Interviewer: The target is an Ignavibacteria nucleotidyltransferase family protein: MDKTEIQYLLKKNMHKLESMFGVTNIGLFGSYARDENNEQSDIDIVVEVMGADLFLMASLKNYLENIFQKKVDIVRLRKNMNNLLKKRIEQNALYVR

The starting antibody Fv, numbered sequentially along each chain, is: VH: QVQLVQSGAEVKKPGSSVKVSCKASGGSISDYAISWVRQAPGQGLEWMGWISLYYDRKNYAQKFQGRVIITADESSNTAYMELNSLKSEDTAVYYCAKINDGYDSDRLSDNNLAFDIWGQGTMVTVSS VL: DIVLTQTPLSLPVSLGDQASISCRSSQSLQDFLGNIYLHWYLQKPGQSPKLLIYKVSNRASGVPDRFSGSGSGTDFTLKISRVEAEDLGVYFCSQASSSSSYTFGAGTKLELK

Structure prediction before any mutation:
């Protein structure tokens, strides 16, 4: 699975991501976005979510892992987040419309 | 690594209140959710509620709604559970536990929603 | 309002026995994606509970592979392939639901004959 396949699957599922999980923006970053992934790499996903809580975010992670059949790490964009991580996302993220 | 250390045992009279503290170390309490669970002598576990400072959310078990107040103080890295209008049947060990909601430095990596770290427990005895 | 029913409530064993503990829920624990937040805890005498198995079948860190979990829908099982003295105690199943709440089974006491 490569970044083109990941972006396709995100686009294909965008309606459900919006309606069921409150996703307002979603993108790929990390090794997959840079074409530096291997078979053991996790898929790094950045999201903006309306009404986030611990149960909703657990469900979202499980949904994406079911789609990709790989482990997914989710970063939720927010004002008070780690500055190094924020910069990596700004430099590398491939958002899906 | 996260550790949870609770306040000491308490003996209370019926009708009074108790406030148990749960101090976290090895991480910020604003990064994860804290749940409260009690166990009456010789009995099973009973969930009371949880708080998440990260999401600014809390939830209580219906049985305790109106009697329990769960709070957290980021500056002292401590969660609190206050139980009001105590009765003899509230005699129990009270535990705090960390919910594994998966956040590590703003990453949601492994969120199974289990209680992965438990405090040592606080015995509260309610007697006349 | 999900109720978890554990059987048996007491399970006397000899060391080296296989043990099997059942947890049955009053309704399906599967969400629309098929995920199940059913967990198992072990409480050894005089200790706090410790996470043993999460999400039906996943062993927590440091849990020996003689512990296994299985099940779906409403029926779940914890198995111990060869009981050791350190496994004695009370086993609780627990569920986390989409209503942002938790419930526990009543517990199963694993004890020597």
């Amino acid at each position: 699975m490569d970044k083109t396949e990941i972006q396709y699957l995100l686009k294909k599922n965008m309606h459900k991501l919006e309606s069921m999980f409150g996703v307002t923006n979603i993108g790929l970053f990390g090794s997959y976005a840079r074409d530096e992934n291997n078979e053991q790499s996790d898929i790094d996903i950045v999201v903006e979510v309306m009404g986030a809580d611990l149960f909703l975010m657990a469900s979202l992670k499980n949904y994406l892992e079911n789609i990709f059949q790989k482990k997914v790490d989710i970063v939720r964009l927010r004002k008070n987040m780690n500055n190094l991580l924020k910069k990596r996302i700004e430099q590398n993220a491939l958002y899906v419309r | 690594q996260v550790q949870l250390v609770q306040s000491g045992a308490e003996v209370k009279k019926p009708g009074s209140s108790v406030k148990v503290s749960c101090k976290a170390s090895g991480g910020s309490i604003s990064d994860y959710a804290i749940s409260w669970v009690r166990q009456a002598p010789g009995q099973g576990l009973e969930w009371m509620g949880w708080i998440s400072l990260y999401y600014d959310r809390k939830n209580y078990a219906q049985k305790f709604q109106g009697r329990v107040i769960i709070t957290a103080d980021e500056s002292s890295n401590t969660a609190y559970m206050e139980l009001n209008s105590l009765k003899s049947e509230d005699t129990a060990v009270y535990y705090c536990a960390k919910i594994n909601d998966g956040y590590d430095s703003d990453r949601l990596s492994d969120n199974n929603l289990a209680f992965d770290i438990w405090g040592q427990g606080t015995m509260v005895t309610v007697s006349s | 309002d999900i109720v978890l029913t554990q059987t048996p409530l007491s399970l006397p064993v000899s060391l080296g026995d296989q043990a099997s503990i059942s947890c049955r829920s009053s309704q399906s624990l599967q969400d629309f994606l098929g995920n199940i937040y059913l967990h198992w805890y072990l409480q050894k005498p005089g200790q706090s509970p410790k996470l043993l198995i999460y999400k039906v079948s996943n062993r927590a860190s440091g849990v020996p592979d003689r512990f296994s979990g299985s099940g779906s829908g409403t029926d779940f099982t914890l198995k111990i392939s060869r009981v050791e003295a350190e496994d004695l105690g009370v086993y609780f199943c627990s569920q986390a639901s989409s209503s942002s709440s938790y419930t526990f089974g009543a517990g199963t006491k694993l004890e020597l004959k």

How does it sit?

Designer: Heavy-chain W50 and L113 meet the target's helical L54 and F55. Heavy-chain L108 pairs backbones with target strand residue I74, while light-chain CDR-L1 reaches M20, F21, N62 and Y63. Residues without a chain label are the target's. All structures and binding effects here are computed estimates, untested by experiment.

Interviewer: Light-chain S100 rests against F55. Would ordering S100F give me a better binder?

Designer: No, a far worse one is predicted, with no reliable pose. Phenylalanine may be too bulky here.

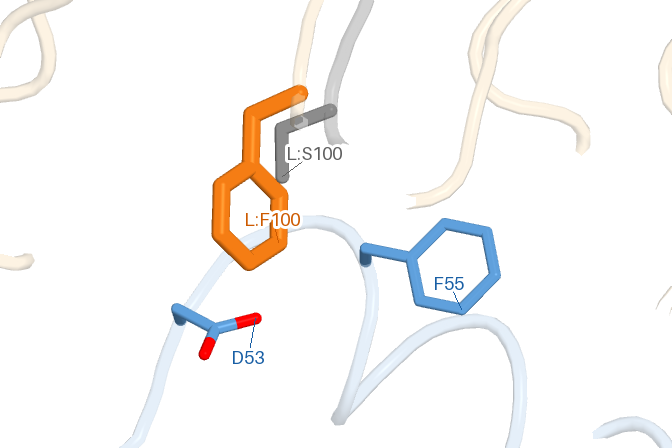
Light-chain S100F beside D53 and F55, with the old side chain gray, the new orange and target residues blue. Throughout, dashed lines are the polar contacts of just the one model drawn; the text goes by what most predictions agree on, which may be fewer bonds.

Interviewer: Light-chain L33 touches Y63, and light-chain Y102 touches F55. Is a candidate with L33Y and Y102F a poorer binder?

Designer: No, it's predicted to be equivalent. The tyrosine adds N62 and N66 and the phenylalanine keeps F55, but light-chain F32 loses M20, perhaps offsetting any gain.

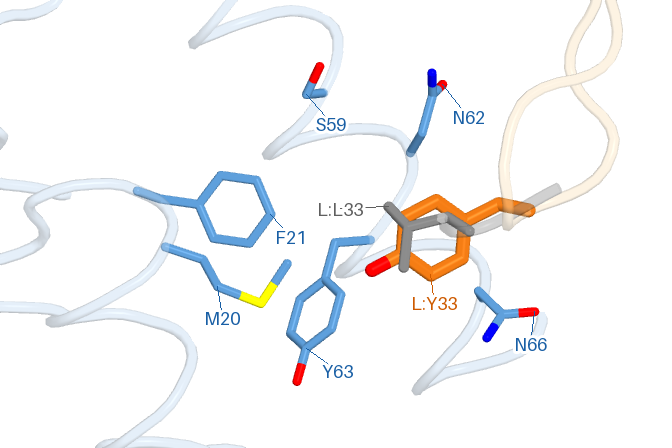
Light-chain L33Y near N62, Y63 and N66.

Interviewer: Light-chain A96 only grazes F55. Is A96V an improvement?

Designer: Yes, a predicted improvement, and it becomes the parent sequence. Valine still just grazes F55, so the effect seems indirect. Light-chain Y37 and S98 take over packing against F55 from heavy-chain W50 and light-chain S100 and Y102, while that serine gains a hydrogen bond to D53.

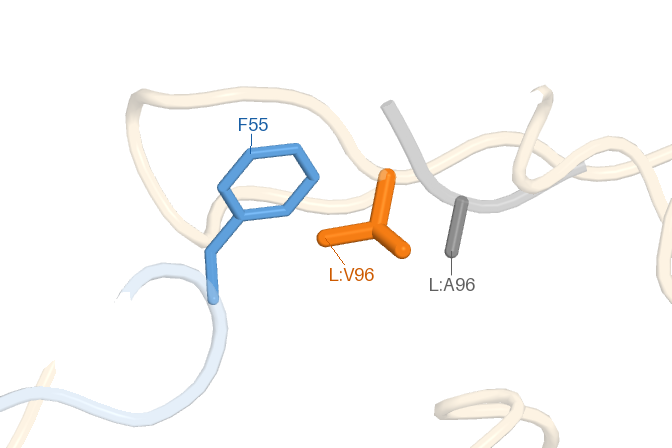
Light-chain A96V near F55.

Interviewer: Light-chain F32 lies against M20, F21 and Y63, and light-chain S97 brushes F55. Would F32M with S97E hurt binding?

Designer: No real effect is expected. Methionine keeps only M20, glutamate stays peripheral, and light-chain D31 picks up F55. The aromatic ring may be dispensable.

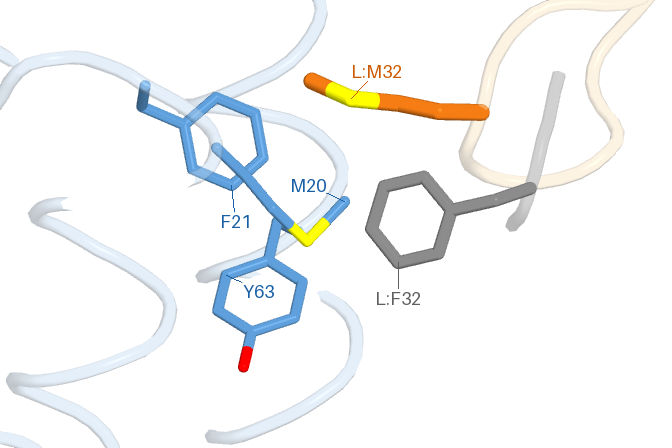
Light-chain F32M near M20, F21 and Y63.

Interviewer: Heavy-chain Y55 covers L54 and M57, and heavy-chain D101 meets L54. Evaluate Y55R with D101P: better, worse or equivalent?

Designer: Far worse in the model, without a dependable pose. Arginine could repel nearby R76, or proline could distort CDR-H3.

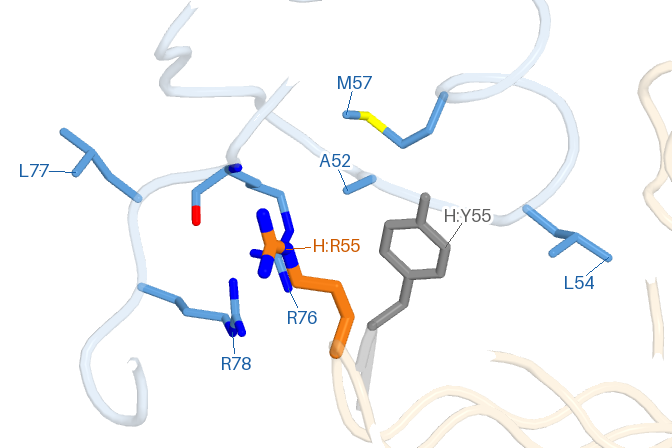
Heavy-chain Y55R overlaid on the parent's pose, near L54, M57 and R76.

Interviewer: Heavy-chain D106 has no steady contact now, and light-chain Y102 skims L54. Summarise the consequence of D106V with Y102R.

Designer: Sharply reduced predicted binding, and no convincing pose. Such sparse contacts don't explain it, though arginine may sit badly near hydrophobic L54.

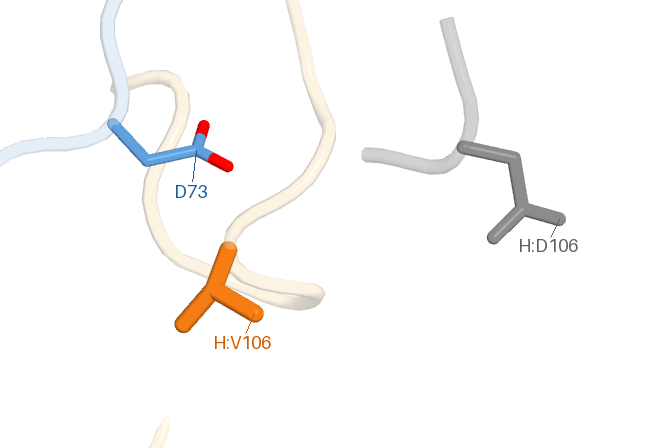
Heavy-chain D106V overlaid on the parent's pose, near D73.

Interviewer: Light-chain F32 contacts M20, F21 and Y63; light-chain S100 hydrogen-bonds to D53 and F55's backbone. Would F32L with S100G give me a better binder?

Designer: No, a much worse one by prediction, with its placement uncertain. Glycine lacks serine's hydroxyl, a plausible cause, though leucine may contribute.

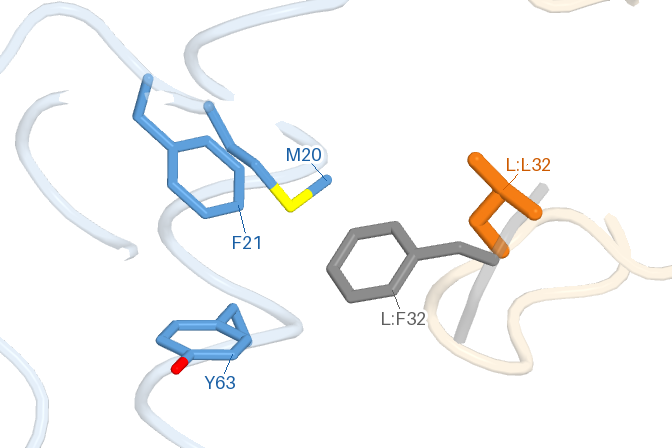
Light-chain F32L near M20, F21 and Y63.

Interviewer: Heavy-chain R57 hydrogen-bonds to A52's backbone. Light-chain Y37 touches F55 and hydrogen-bonds to N62. Is R57W with Y37K a poorer binder?

Designer: Yes, far poorer as modelled, and no trustworthy pose emerges. Tryptophan may crowd the A52 loop, and lysine cannot supply tyrosine's ring against F55. Either could be responsible.

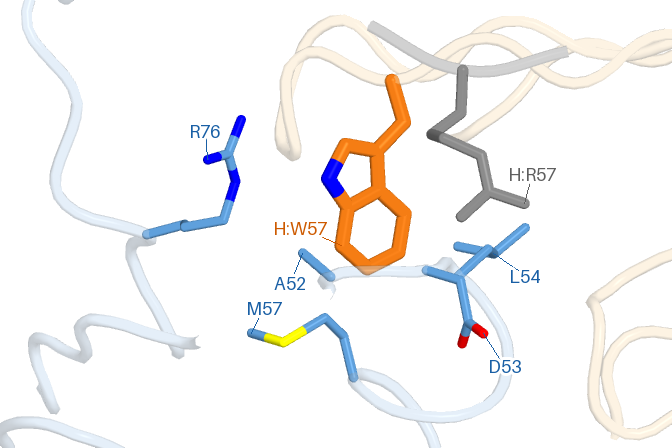
Heavy-chain R57W near A52, D53 and L54.

Interviewer: Heavy-chain D106 lacks a stable partner, and light-chain N35 hardly reaches N62. Is D106G with N35V an improvement?

Designer: Yes, the prediction improves, and both enter the parent sequence. Glycine skims I74 and V75, and valine skims N62. Elsewhere, heavy-chain R57 gains a salt bridge with D53, heavy-chain R107 reaches F29, and heavy-chain L108 meets K61. Glycine might let CDR-H3 settle, but neither swap is isolated.

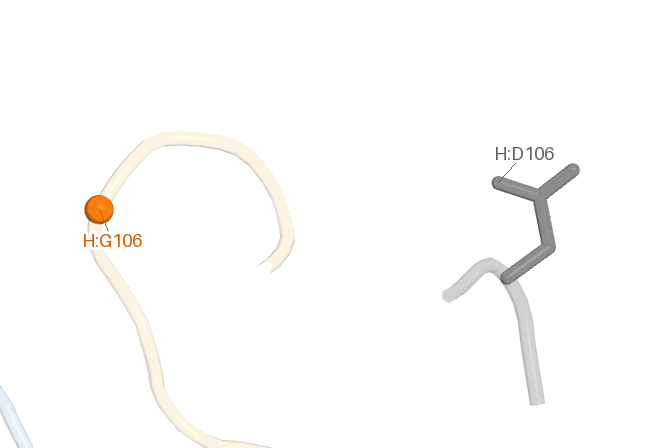
Heavy-chain D106G with the old binder overlaid on the new pose, and no target residue close enough to draw.

Interviewer: Heavy-chain R57 now pairs with D53, and heavy-chain D101 lies against L54. Would R57T with D101E hurt?

Designer: Yes, it's predicted to hurt. Glutamate keeps L54, but threonine merely brushes A52, and CDR-H3 loses contacts with F29 and V75. The missing salt bridge is a likely contributor.

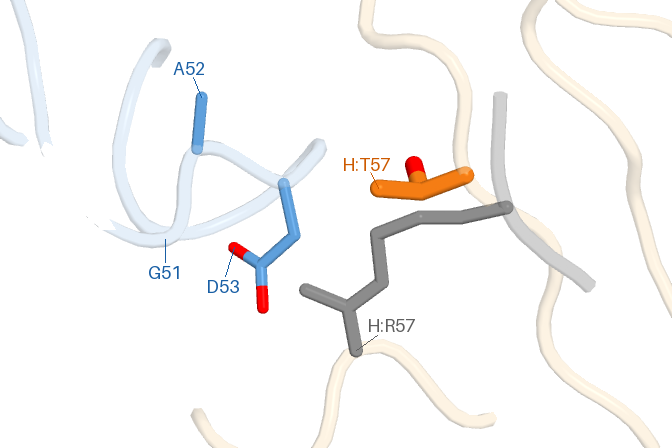
Heavy-chain R57T near G51, A52 and D53.

Interviewer: Heavy-chain L113 nestles among L54, F55 and A58; light-chain F32 meets M20, F21 and Y63. How do you rate L113R with F32I?

Designer: Far worse by prediction, with no settled pose. I suspect the arginine, which would bring charge into a hydrophobic patch, though the swaps come together.

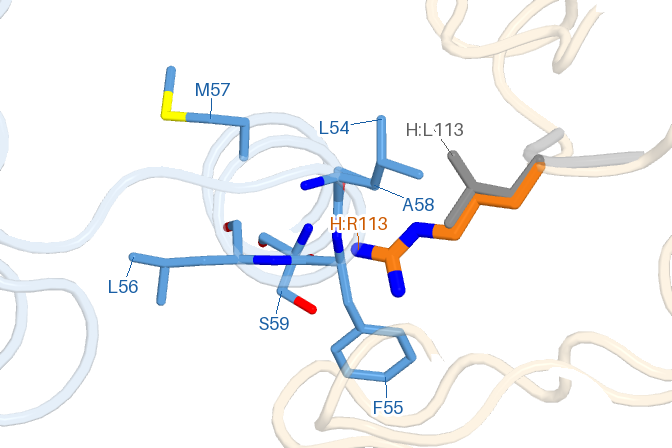
Heavy-chain L113R overlaid on the parent's pose, near L54, F55 and A58.

Interviewer: Heavy-chain Y55 spans A52, D53, L54, M57 and R76. What is the consequence of Y55D?

Designer: Essentially unaltered predicted binding. Aspartate trades that packing for a salt bridge with R76, which apparently compensates.

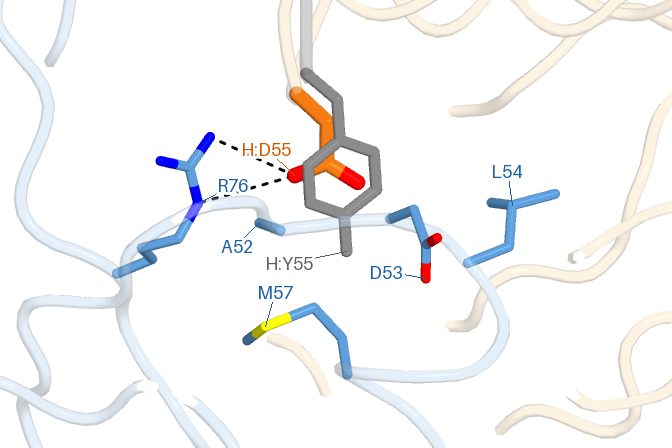
Heavy-chain Y55D near L54, M57 and R76.

Interviewer: Light-chain F32 still sits on M20, F21 and Y63. Would ordering F32R give me a better binder?

Designer: No, a worse one is expected. Arginine retains only M20, and the salt bridges from heavy-chain R57 to D53 and heavy-chain D110 to K71 disappear. Methionine keeps just M20 too, in a candidate predicted to hold level, so charge may be the trouble.

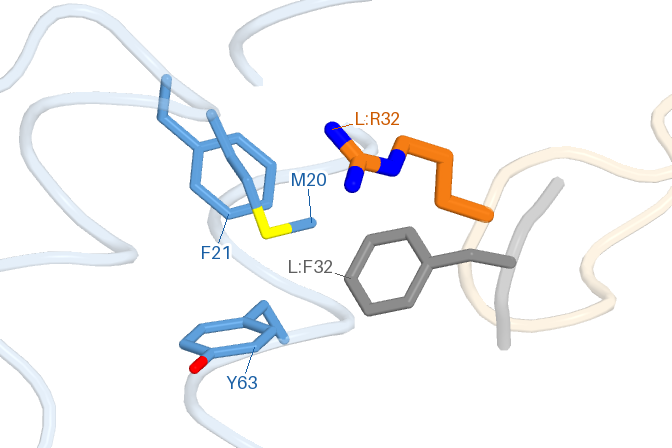
Light-chain F32R near M20, F21 and Y63.

Interviewer: Heavy-chain G106 grazes I74 and V75, and light-chain F32 has those same partners as before. Is G106D with F32I a poorer binder?

Designer: No, it's modelled as equivalent. Aspartate pairs with R78, touches M81 and hydrogen-bonds to N82's backbone, while isoleucine holds only M20. Isoleucine looks tolerable, strengthening my suspicion of heavy-chain L113R.

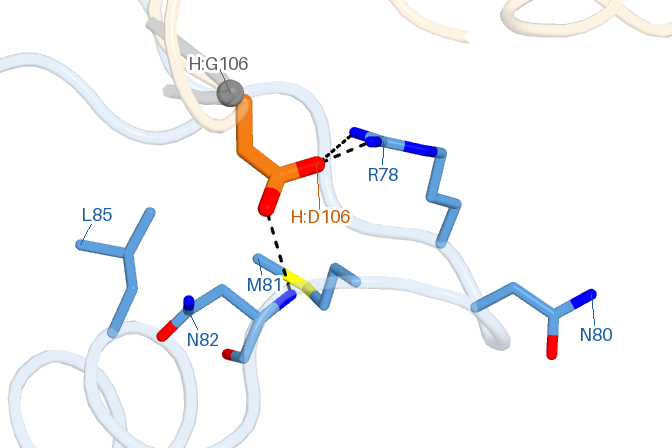
Heavy-chain G106D near R78, M81 and N82.

Interviewer: Heavy-chain L108 contacts M57, K61 and I74, pairing backbones with I74. Light-chain V35 brushes N62. Is L108W with V35T an improvement?

Designer: No, it's a predicted step backward. Tryptophan hydrogen-bonds to D73 and threonine to N62, but the M57 contact and backbone pairing go. The larger ring probably displaces CDR-H3, though threonine's share is unknown.

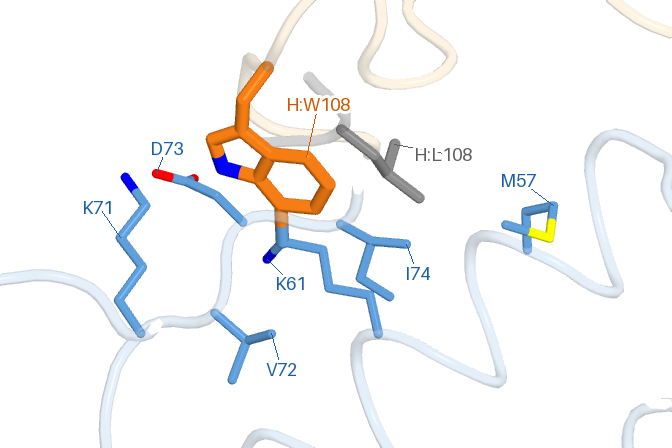
Heavy-chain L108W near M57, K61, D73 and I74.

Interviewer: Light-chain F32 covers M20, F21 and Y63; light-chain L33 covers N62, Y63 and N66. Would F32I with L33A hurt?

Designer: No, it's predicted to help, and both join the parent sequence. Isoleucine meets K16, M20 and Y63, alanine keeps N62, and light-chain D31 gains hydrogen bonds to S59 and N62. Together, the smaller side chains may let CDR-L1 sit closer.

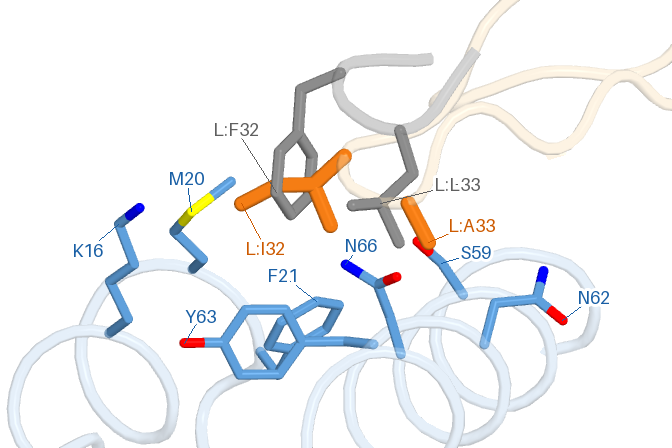
Light-chain F32I and L33A near K16, M20, N62 and Y63.

Interviewer: Light-chain V35 now rests on N62, and light-chain S97 on F55. Evaluate V35A with S97E.

Designer: A worse binder by prediction. Both new residues barely reach those partners. Despite gains elsewhere, light-chain D31 loses its N62 bond and light-chain I32 loses Y63. Alanine may be too small to brace the loop, or glutamate may disturb the packing around F55.

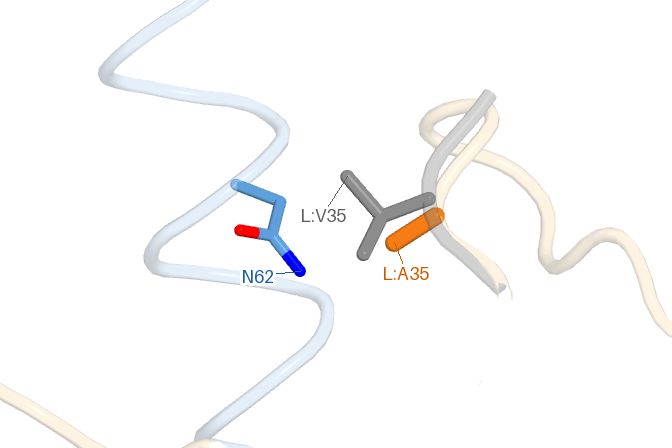
Light-chain V35A near N62.

Interviewer: Which design comes out best?

Designer: The one carrying heavy-chain D106G and light-chain F32I, L33A, N35V and A96V. It is predicted to bind far better than the start, with a confidently modelled interface: VH: QVQLVQSGAEVKKPGSSVKVSCKASGGSISDYAISWVRQAPGQGLEWMGWISLYYDRKNYAQKFQGRVIITADESSNTAYMELNSLKSEDTAVYYCAKINDGYDSGRLSDNNLAFDIWGQGTMVTVSS VL: DIVLTQTPLSLPVSLGDQASISCRSSQSLQDIAGVIYLHWYLQKPGQSPKLLIYKVSNRASGVPDRFSGSGSGTDFTLKISRVEAEDLGVYFCSQVSSSSSYTFGAGTKLELK

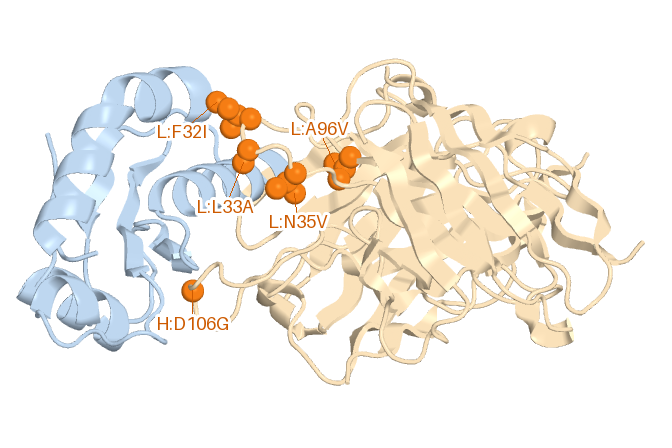
The final complex, target pale blue and binder pale orange, with side chains that differ from the start as orange spheres.

Interviewer: What does this target want from a binder?

Designer: The predictions favor hydrophobic cover for L54, F55 and A58, supplied by heavy-chain L113 with heavy-chain W50 and light-chain Y37. They favor leucine at heavy-chain 108, pairing with the I74 strand, and polar partners around that core: heavy-chain R57 and light-chain S100 for D53, and light-chain D31 for S59 and N62. Heavy-chain 55 accepts tyrosine or aspartate beside R76.

In the light chain, they favor valine at 96 and the compact combination of I32, A33 and V35. They discourage arginine at light-chain 32 and bulk at light-chain 100. Less certainly, since those swaps come in pairs, they argue against charge at heavy-chain 113, a large ring at heavy-chain 108, and giving up heavy-chain R57.